Nanobody substitutions against an AsnC/Lrp ligand-binding domain

The target, a ligand-binding domain protein of the AsnC/Lrp transcription regulator family from Nitrosopumilus: MGVSYLLLTCAIHKNTEVANTIRKLSGVREAVPVHGAYDCIVKVEKSTPDDAIQFILSSIRPLDDIRNIITLHDAPPLIMKQNV

The starting nanobody, numbered sequentially along its chain: QVQLVESGGGLVQAGGSLRLSCAVSGRTFSIKALGWFRQAPGKEREFVAGISWSGGTLYVADSAKGRFTISRDNAKNSVYLQMDSLKPEDTALYYCAAGRRMTASGMLEPEGYDYWGQGTQVTVSS

Predicted structure:
Amino acid sequence: MGVSYLLLTCAIHKNTEVANTIRKLSGVREAVPVHGAYDCIVKVEKSTPDDAIQFILSSIRPLDDIRNIITLHDAPPLIMKQNV
Amino acid sequence: QVQLVESGGGLVQAGGSLRLSCAVSGRTFSIKALGWFRQAPGKEREFVAGISWSGGTLYVADSAKGRFTISRDNAKNSVYLQMDSLKPEDTALYYCAAGRRMTASGMLEPEGYDYWGQGTQVTVSS
Repeated sequence: MGVSYLLLTCAIHKNTEVANTIRKLSGVREAVPVHGAYDCIVKVEKSTPDDAIQFILSSIRPLDDIRNIITLHDAPPLIMKQNV
Repeated sequence: QVQLVESGGGLVQAGGSLRLSCAVSGRTFSIKALGWFRQAPGKEREFVAGISWSGGTLYVADSAKGRFTISRDNAKNSVYLQMDSLKPEDTALYYCAAGRRMTASGMLEPEGYDYWGQGTQVTVSS
């Protein structure tokens, strides 16, 4: 399982409603309305980055009241286990 | 014009299962989403589960997660709600609804849907 984070901008005054609905989507782990440069932060859990991209394109992108989506995939963990 | 016909309701014991069907006809090219709603006597209609017309997007109310599964058969223009582990509080008239737009602000609300079926009764006895 991999994790991706989405930074959404939404229709004006809609960030709480968008977050509530996004939270109901299969594969969404968290959706939090926020203030600032973005309106909602979404945590998506999928088996691969390609699965996350397909989920975003099929399930998030088509929603009419979402303006922009920035997708961030988790970075590989730093190698902490031995002398490499 | 879009027409929706629900079927599959009935009487079932607690812990049992039912499969609801919603047959969709008419101008189906205009539809973006289908949802299942339910209404118990004296209560407002409440969202249960929904699916995009394309079939790629599933969304489910917390009360239904893990128990209810929504699916679509593109060939038959039908949407199904598989209801497992039924409880007496699931007793309600179940409606299929279709929307011409798919908005995050409207997907969980009756106002987000343009066409409605007549409903099929589900009764869960203890």

The target site comprises a helix bearing Glu17, Val18, Thr21 and Lys24, the following Leu25 and Ser26, helical Ser58 and Ser59, and a loop from Pro62 to Asp65. The nanobody's CDR2 and adjacent framework lie along Lys24 to Ser26 and the serine pair, while CDR3 covers Thr21 and the acidic loop.

All structures and effects here are computed from models, not measured. Each trial alters the best nanobody so far, called the reference.

Trial 1. Thr57→Leu + Ser105→His ranks lower. In the reference, CDR2's Thr57 hydrogen-bonds to target Ser58 and Ser59, and CDR3's Ser105 to target Asp65. The variant has no reliable placement on the target. Losing these small hydroxyl side chains may be costly, though their effects cannot be separated.

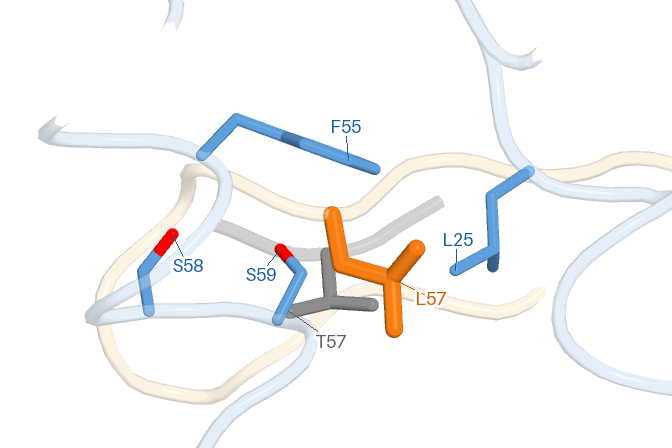
Thr57→Leu near target Ser58 and Ser59, with the old side chain gray, the new one orange and target residues blue. Each close-up shows one of several predicted models, with close polar atoms joined by dashes; the description keeps to bonds found in a majority of the models.

Trial 2. With Ala104→Leu, computed binding goes down. This CDR3 alanine nestles against target Val18 and Thr21 while its backbone hydrogen-bonds to Thr21 and Asp65. Leucine yields no dependable model of the complex, suggesting too little room even for a hydrophobic addition.

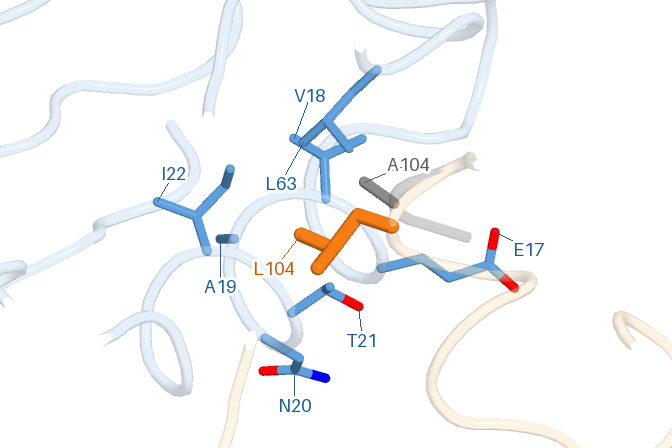
Ala104→Leu overlaid on the reference pose, near target Val18, Thr21 and Leu63.

Trial 3. Thr103→Arg ranks higher and becomes the reference. The contact at this CDR3 position shifts from target Asp64 to Asp65, and binder Thr57 loses a hydrogen bond to target Ser59. A positive charge plausibly suits the acidic loop, although no salt bridge from Arg103 appears in this model.

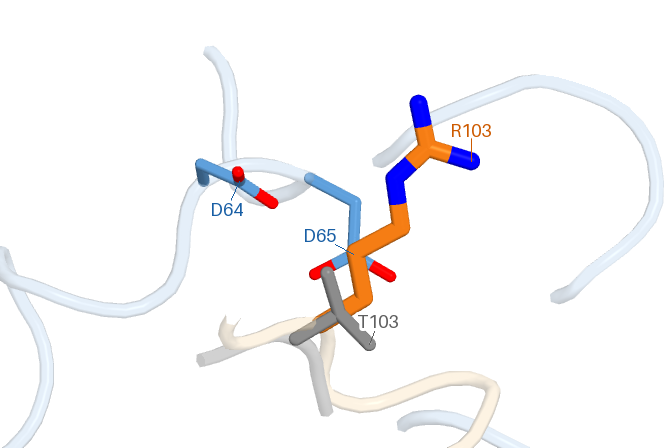
Thr103→Arg beside target Asp64 and Asp65.

Trial 4. For Tyr59→Lys, predicted affinity is far lower. The CDR2 tyrosine rests against target Lys24 and Leu25, whereas the lysine variant cannot be placed with confidence. Exchanging a broad ring for a flexible cation probably sacrifices packing and brings like charges together.

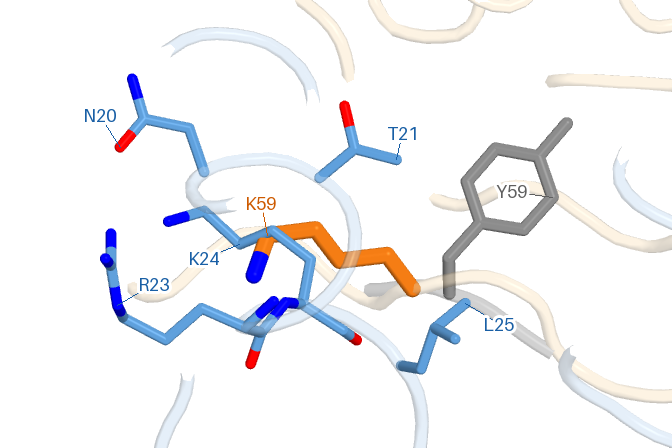
Tyr59→Lys overlaid on the reference pose, near target Lys24 and Leu25.

Trial 5. Gly56→Leu + Arg101→Thr + Met102→Trp + Ser105→His ranks far worse, with no convincing binding geometry. The original residues reach target Ser59, Asp64, Leu63 and Asp65, respectively. Threonine cannot keep Arg101's salt bridge, and the other replacements add bulk, but none can be blamed individually.

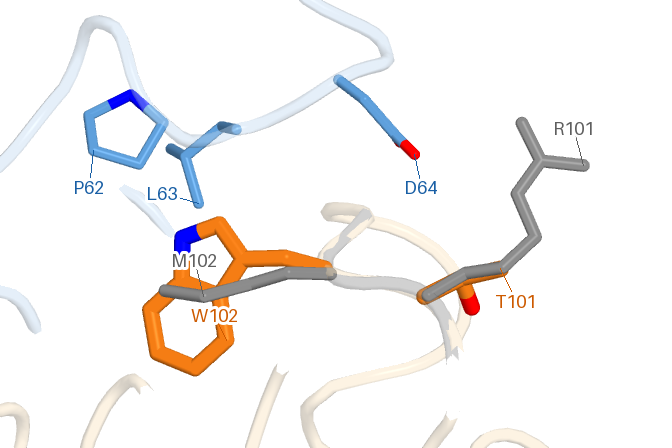
Met102→Trp + Arg101→Thr overlaid on the reference pose, near target Pro62, Leu63 and Asp64.

Trial 6. The predicted effect of Arg101→His + Met107→Leu is positive, and both are carried forward. In CDR3, His101 only grazes target Asp64, where arginine formed a salt bridge, and Leu107 keeps methionine's contact with target Thr21 but not Leu63. Elsewhere, binder Ala104 reaches Leu63, the Met102 backbone gains a hydrogen bond to Asp64, and framework Lys65 bonds to the backbone of target Arg23. These adjustments may outweigh the losses.

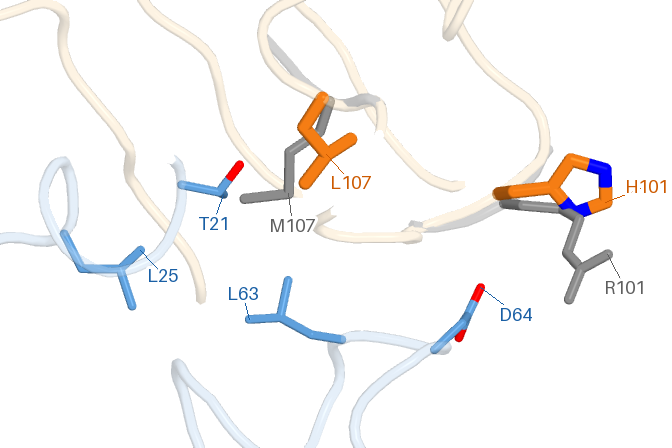
Met107→Leu + Arg101→His beside target Thr21, Leu63 and Asp64.

Trial 7. Gly56→Asn + His101→Arg ranks lower. CDR2's Asn56 adds contact with target Ser58, Arg101 regains its salt bridge to target Asp64, and binder Ala104 gains a backbone bond there. However, binder Thr57, Lys65 and Met102 each lose a hydrogen bond. Restoring an attractive charge pair need not improve the whole interface.

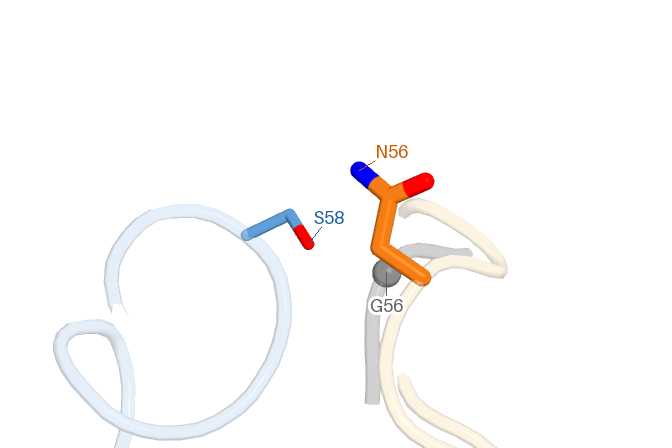
Gly56→Asn beside target Ser58.

Trial 8. With Met102→Val + Arg103→Thr + Leu108→Arg + Pro110→Val, computed binding goes sharply down and the pose becomes uncertain. Among these CDR3 residues, Met102 and Arg103 engage target Leu63 to Asp65, Leu108 lies against target Asn20, Thr21 and Lys24, and Pro110 has no consistent contact. Placing arginine near Lys24 is one of several possible problems.

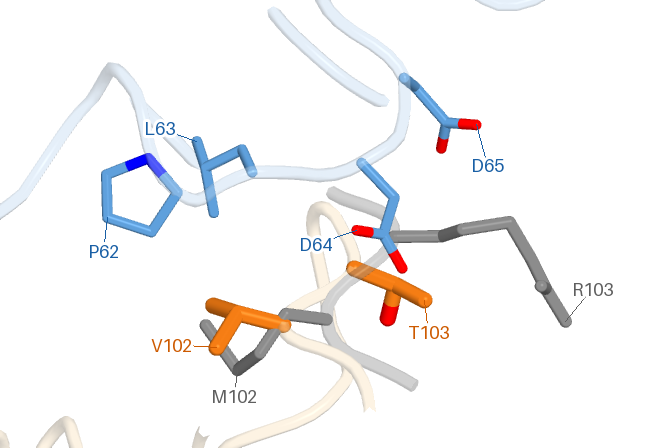
Met102→Val + Arg103→Thr beside target Pro62 to Asp65.

Trial 9. Tyr59→Phe ranks worse. Phenylalanine loses the hydroxyl but keeps the ring, touching target Lys24 and Leu25 where tyrosine in this reference touches only Lys24. The contacts do not explain the decline.

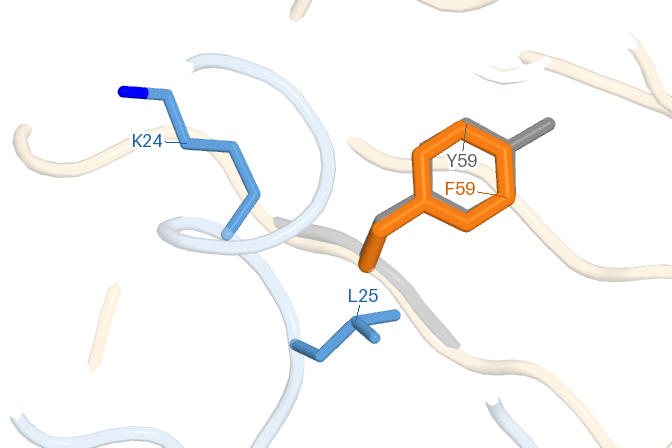
Tyr59→Phe beside target Lys24 and Leu25.

Trial 10. The predicted effect of Tyr59→Gln is strongly negative. The ring that lay against target Lys24 is gone, and no trustworthy pose emerges. Because glutamine is neutral, repulsion alone cannot explain both this result and lysine's; an aromatic surface seems to matter.

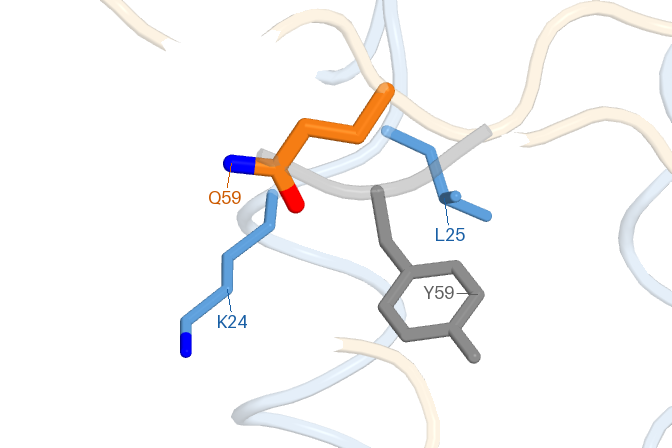
Tyr59→Gln beside target Lys24 and Leu25.

Trial 11. Ala104→Lys ranks far lower, leaving the binding geometry unresolved. Alanine here fits among target Val18, Thr21 and Leu63. Although target Asp65 is close, a long, charged side chain probably cannot occupy this tight, largely nonpolar space.

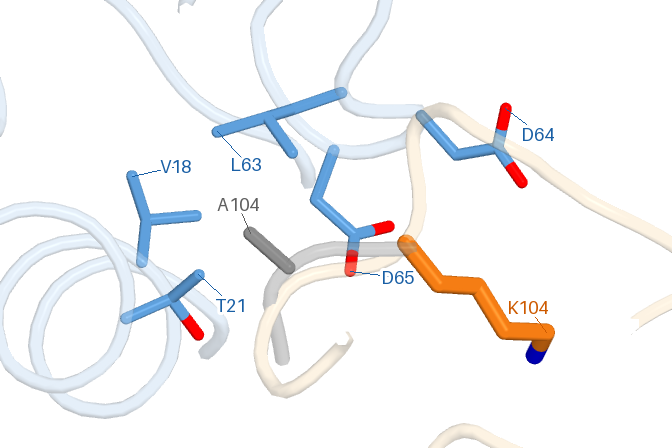
Ala104→Lys among target Val18, Thr21, Leu63 and Asp65.

Trial 12. Predicted affinity is lower with Gly56→Gln. Glutamine keeps the backbone hydrogen bond to target Ser59 and adds contact with target Ser58, while binder Arg103 moves from Asp65 to Asp64. The contacts offer no clear cause, but reaching Ser58 is evidently not enough.

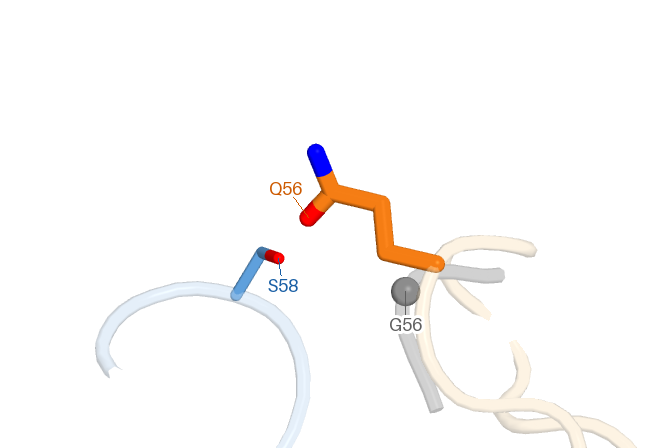
Gly56→Gln beside target Ser58.

Trial 13. Met102→Val + Arg103→Thr ranks far worse, with no credible pose. In the reference, Met102 lies against target Leu63 and bonds through its backbone to Asp64, while Arg103 touches Asp65. Since the starting design accommodates Thr103, suspicion falls on valine, which is short and branches near the backbone, although it is not tested alone.

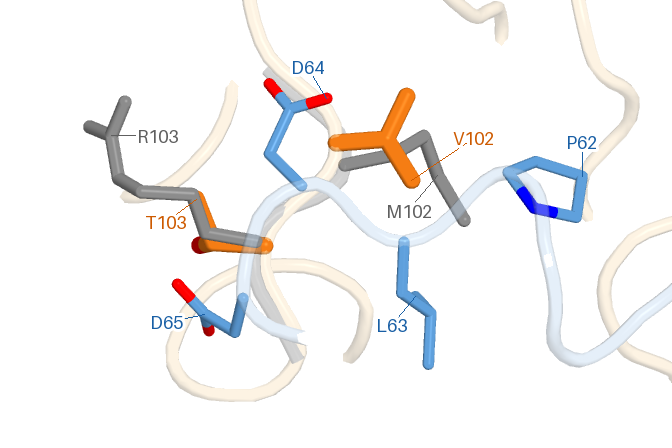
Met102→Val + Arg103→Thr near target Leu63, Asp64 and Asp65.

Trial 14. Computed binding goes down steeply with Ala104→Asn + Leu107→Met. Both original residues touch target Thr21, and the variant has no well-defined placement. Earlier references tolerate Met107, so crowding by Asn104 is the likelier cause, in keeping with leucine and lysine at that position.

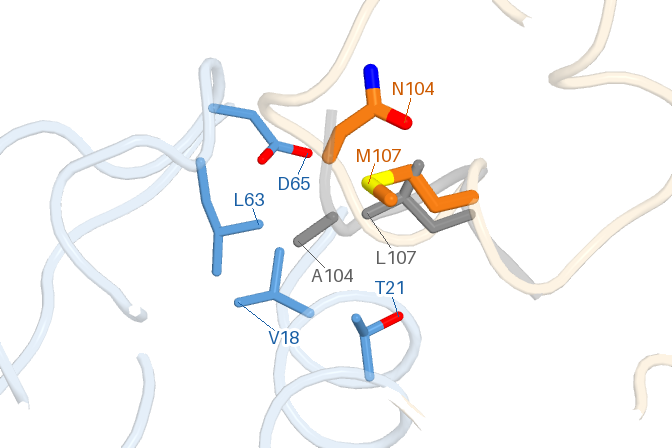
Ala104→Asn + Leu107→Met overlaid on the reference pose, near target Val18, Thr21 and Leu63.

Trial 15. His101→Arg + Met102→Phe + Arg103→Thr + Leu108→Pro ranks far lower, and its pose is unreliable. The substitutions alter the stretch facing target Leu63 to Asp65 and remove the leucine lying on the target helix. Phenylalanine could crowd the loop and proline could distort CDR3, but neither effect is isolated.

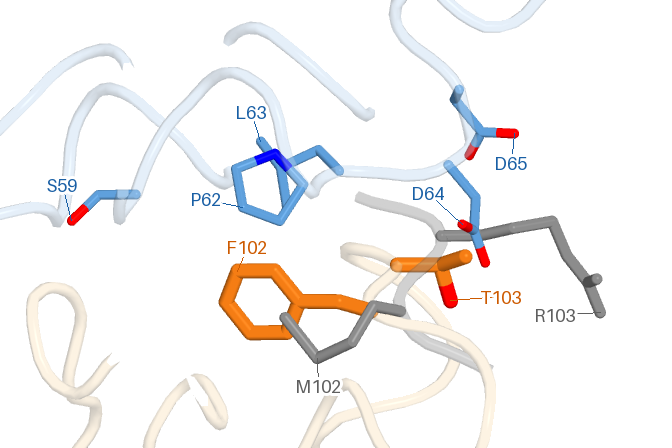
Met102→Phe + Arg103→Thr near target Pro62 to Asp65.

Trial 16. Gly56→Asn + Thr57→Ser + Tyr59→Phe + Met102→Leu ranks better and becomes the reference. Binder Phe59 spreads across target Thr21, Lys24 and Leu25, and Leu102 reaches target Pro62 as well as Leu63. Asn56 touches target Ser58, while Ser57 keeps a hydrogen bond to target Ser59 but loses that to Ser58. Binder Arg103 now forms a salt bridge with Asp64, and Leu58 gains a bond to target Ser26, although Ala104 leaves Leu63. Broader packing may help, but the gain belongs to the combination: Phe59 alone ranks worse, as does Asn56 paired with Arg101.

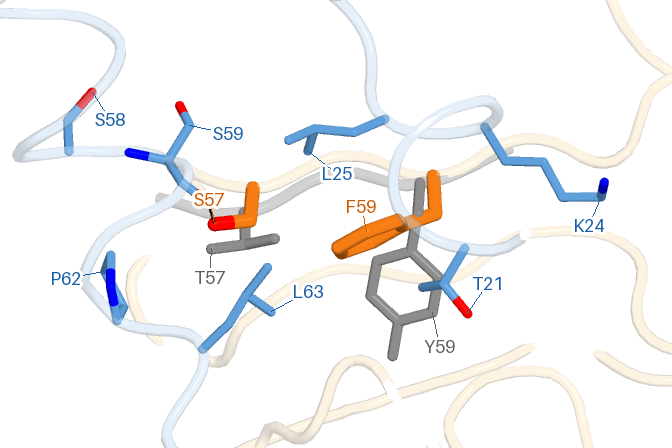
Thr57→Ser + Tyr59→Phe near target Thr21, Lys24, Leu25, Ser58 and Ser59.

Trial 17. With Ser57→Pro, predicted affinity is lower. Proline touches target Leu25, Ser59 and Pro62 but cannot supply serine's hydrogen bond. Its neighbors also lose backbone bonds, Asn56 to target Ser59 and Leu58 to target Ser26. The rigid ring probably disturbs CDR2 more than the added packing repays.

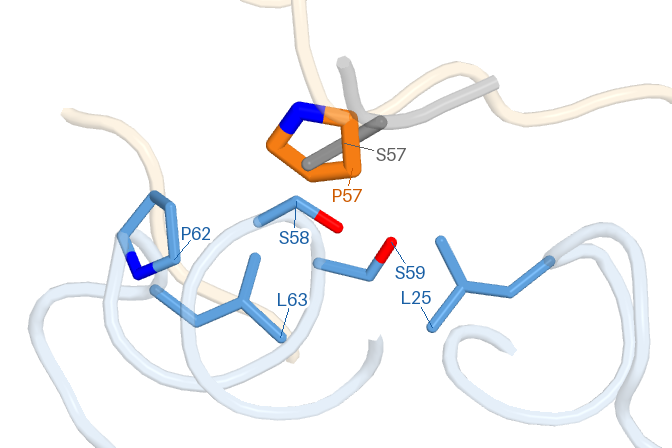
Ser57→Pro near target Leu25, Ser59 and Pro62.

The best design is that of trial 16, which ranks far higher than the start and has a confidently predicted interface. It carries Gly56→Asn + Thr57→Ser + Tyr59→Phe + Arg101→His + Met102→Leu + Thr103→Arg + Met107→Leu.

Its sequence is: QVQLVESGGGLVQAGGSLRLSCAVSGRTFSIKALGWFRQAPGKEREFVAGISWSGNSLFVADSAKGRFTISRDNAKNSVYLQMDSLKPEDTALYYCAAGRHLRASGLLEPEGYDYWGQGTQVTVSS

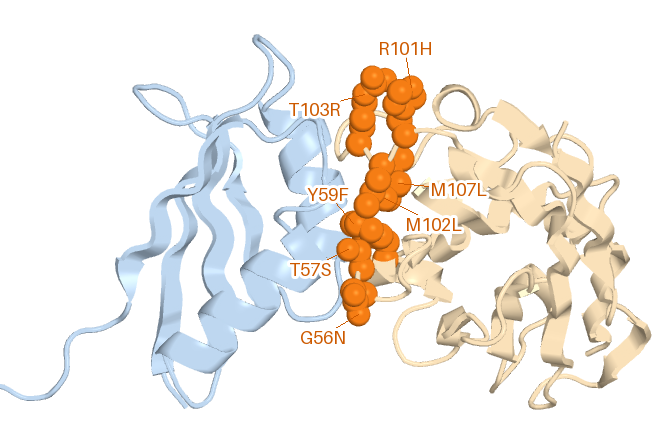
The final complex, with the target pale blue, the binder pale orange and side chains that differ from the start as orange spheres.

Against this target, the predictions favor an aromatic ring at binder position 59 over target Lys24 and Leu25, and a small hydroxyl side chain at 57 beside target Ser59. Backbone hydrogen bonds from binder Leu58 and Val60 to target Ser26 and Lys24 accompany them.

In CDR3, they favor leucine or methionine at 102 against target Leu63, arginine at 103 by the acidic loop, and alanine at 104 against target Val18 and Thr21. The best design also has Ser105 bonding to target Asp65, and leucines at 107 and 108 on the target helix; a salt bridge from position 101 appears dispensable.

The predictions argue against enlarging Ala104, removing the ring at 59 or putting proline at 57. Valine and aromatic residues at 102 are also suspect, though they appear only in combinations.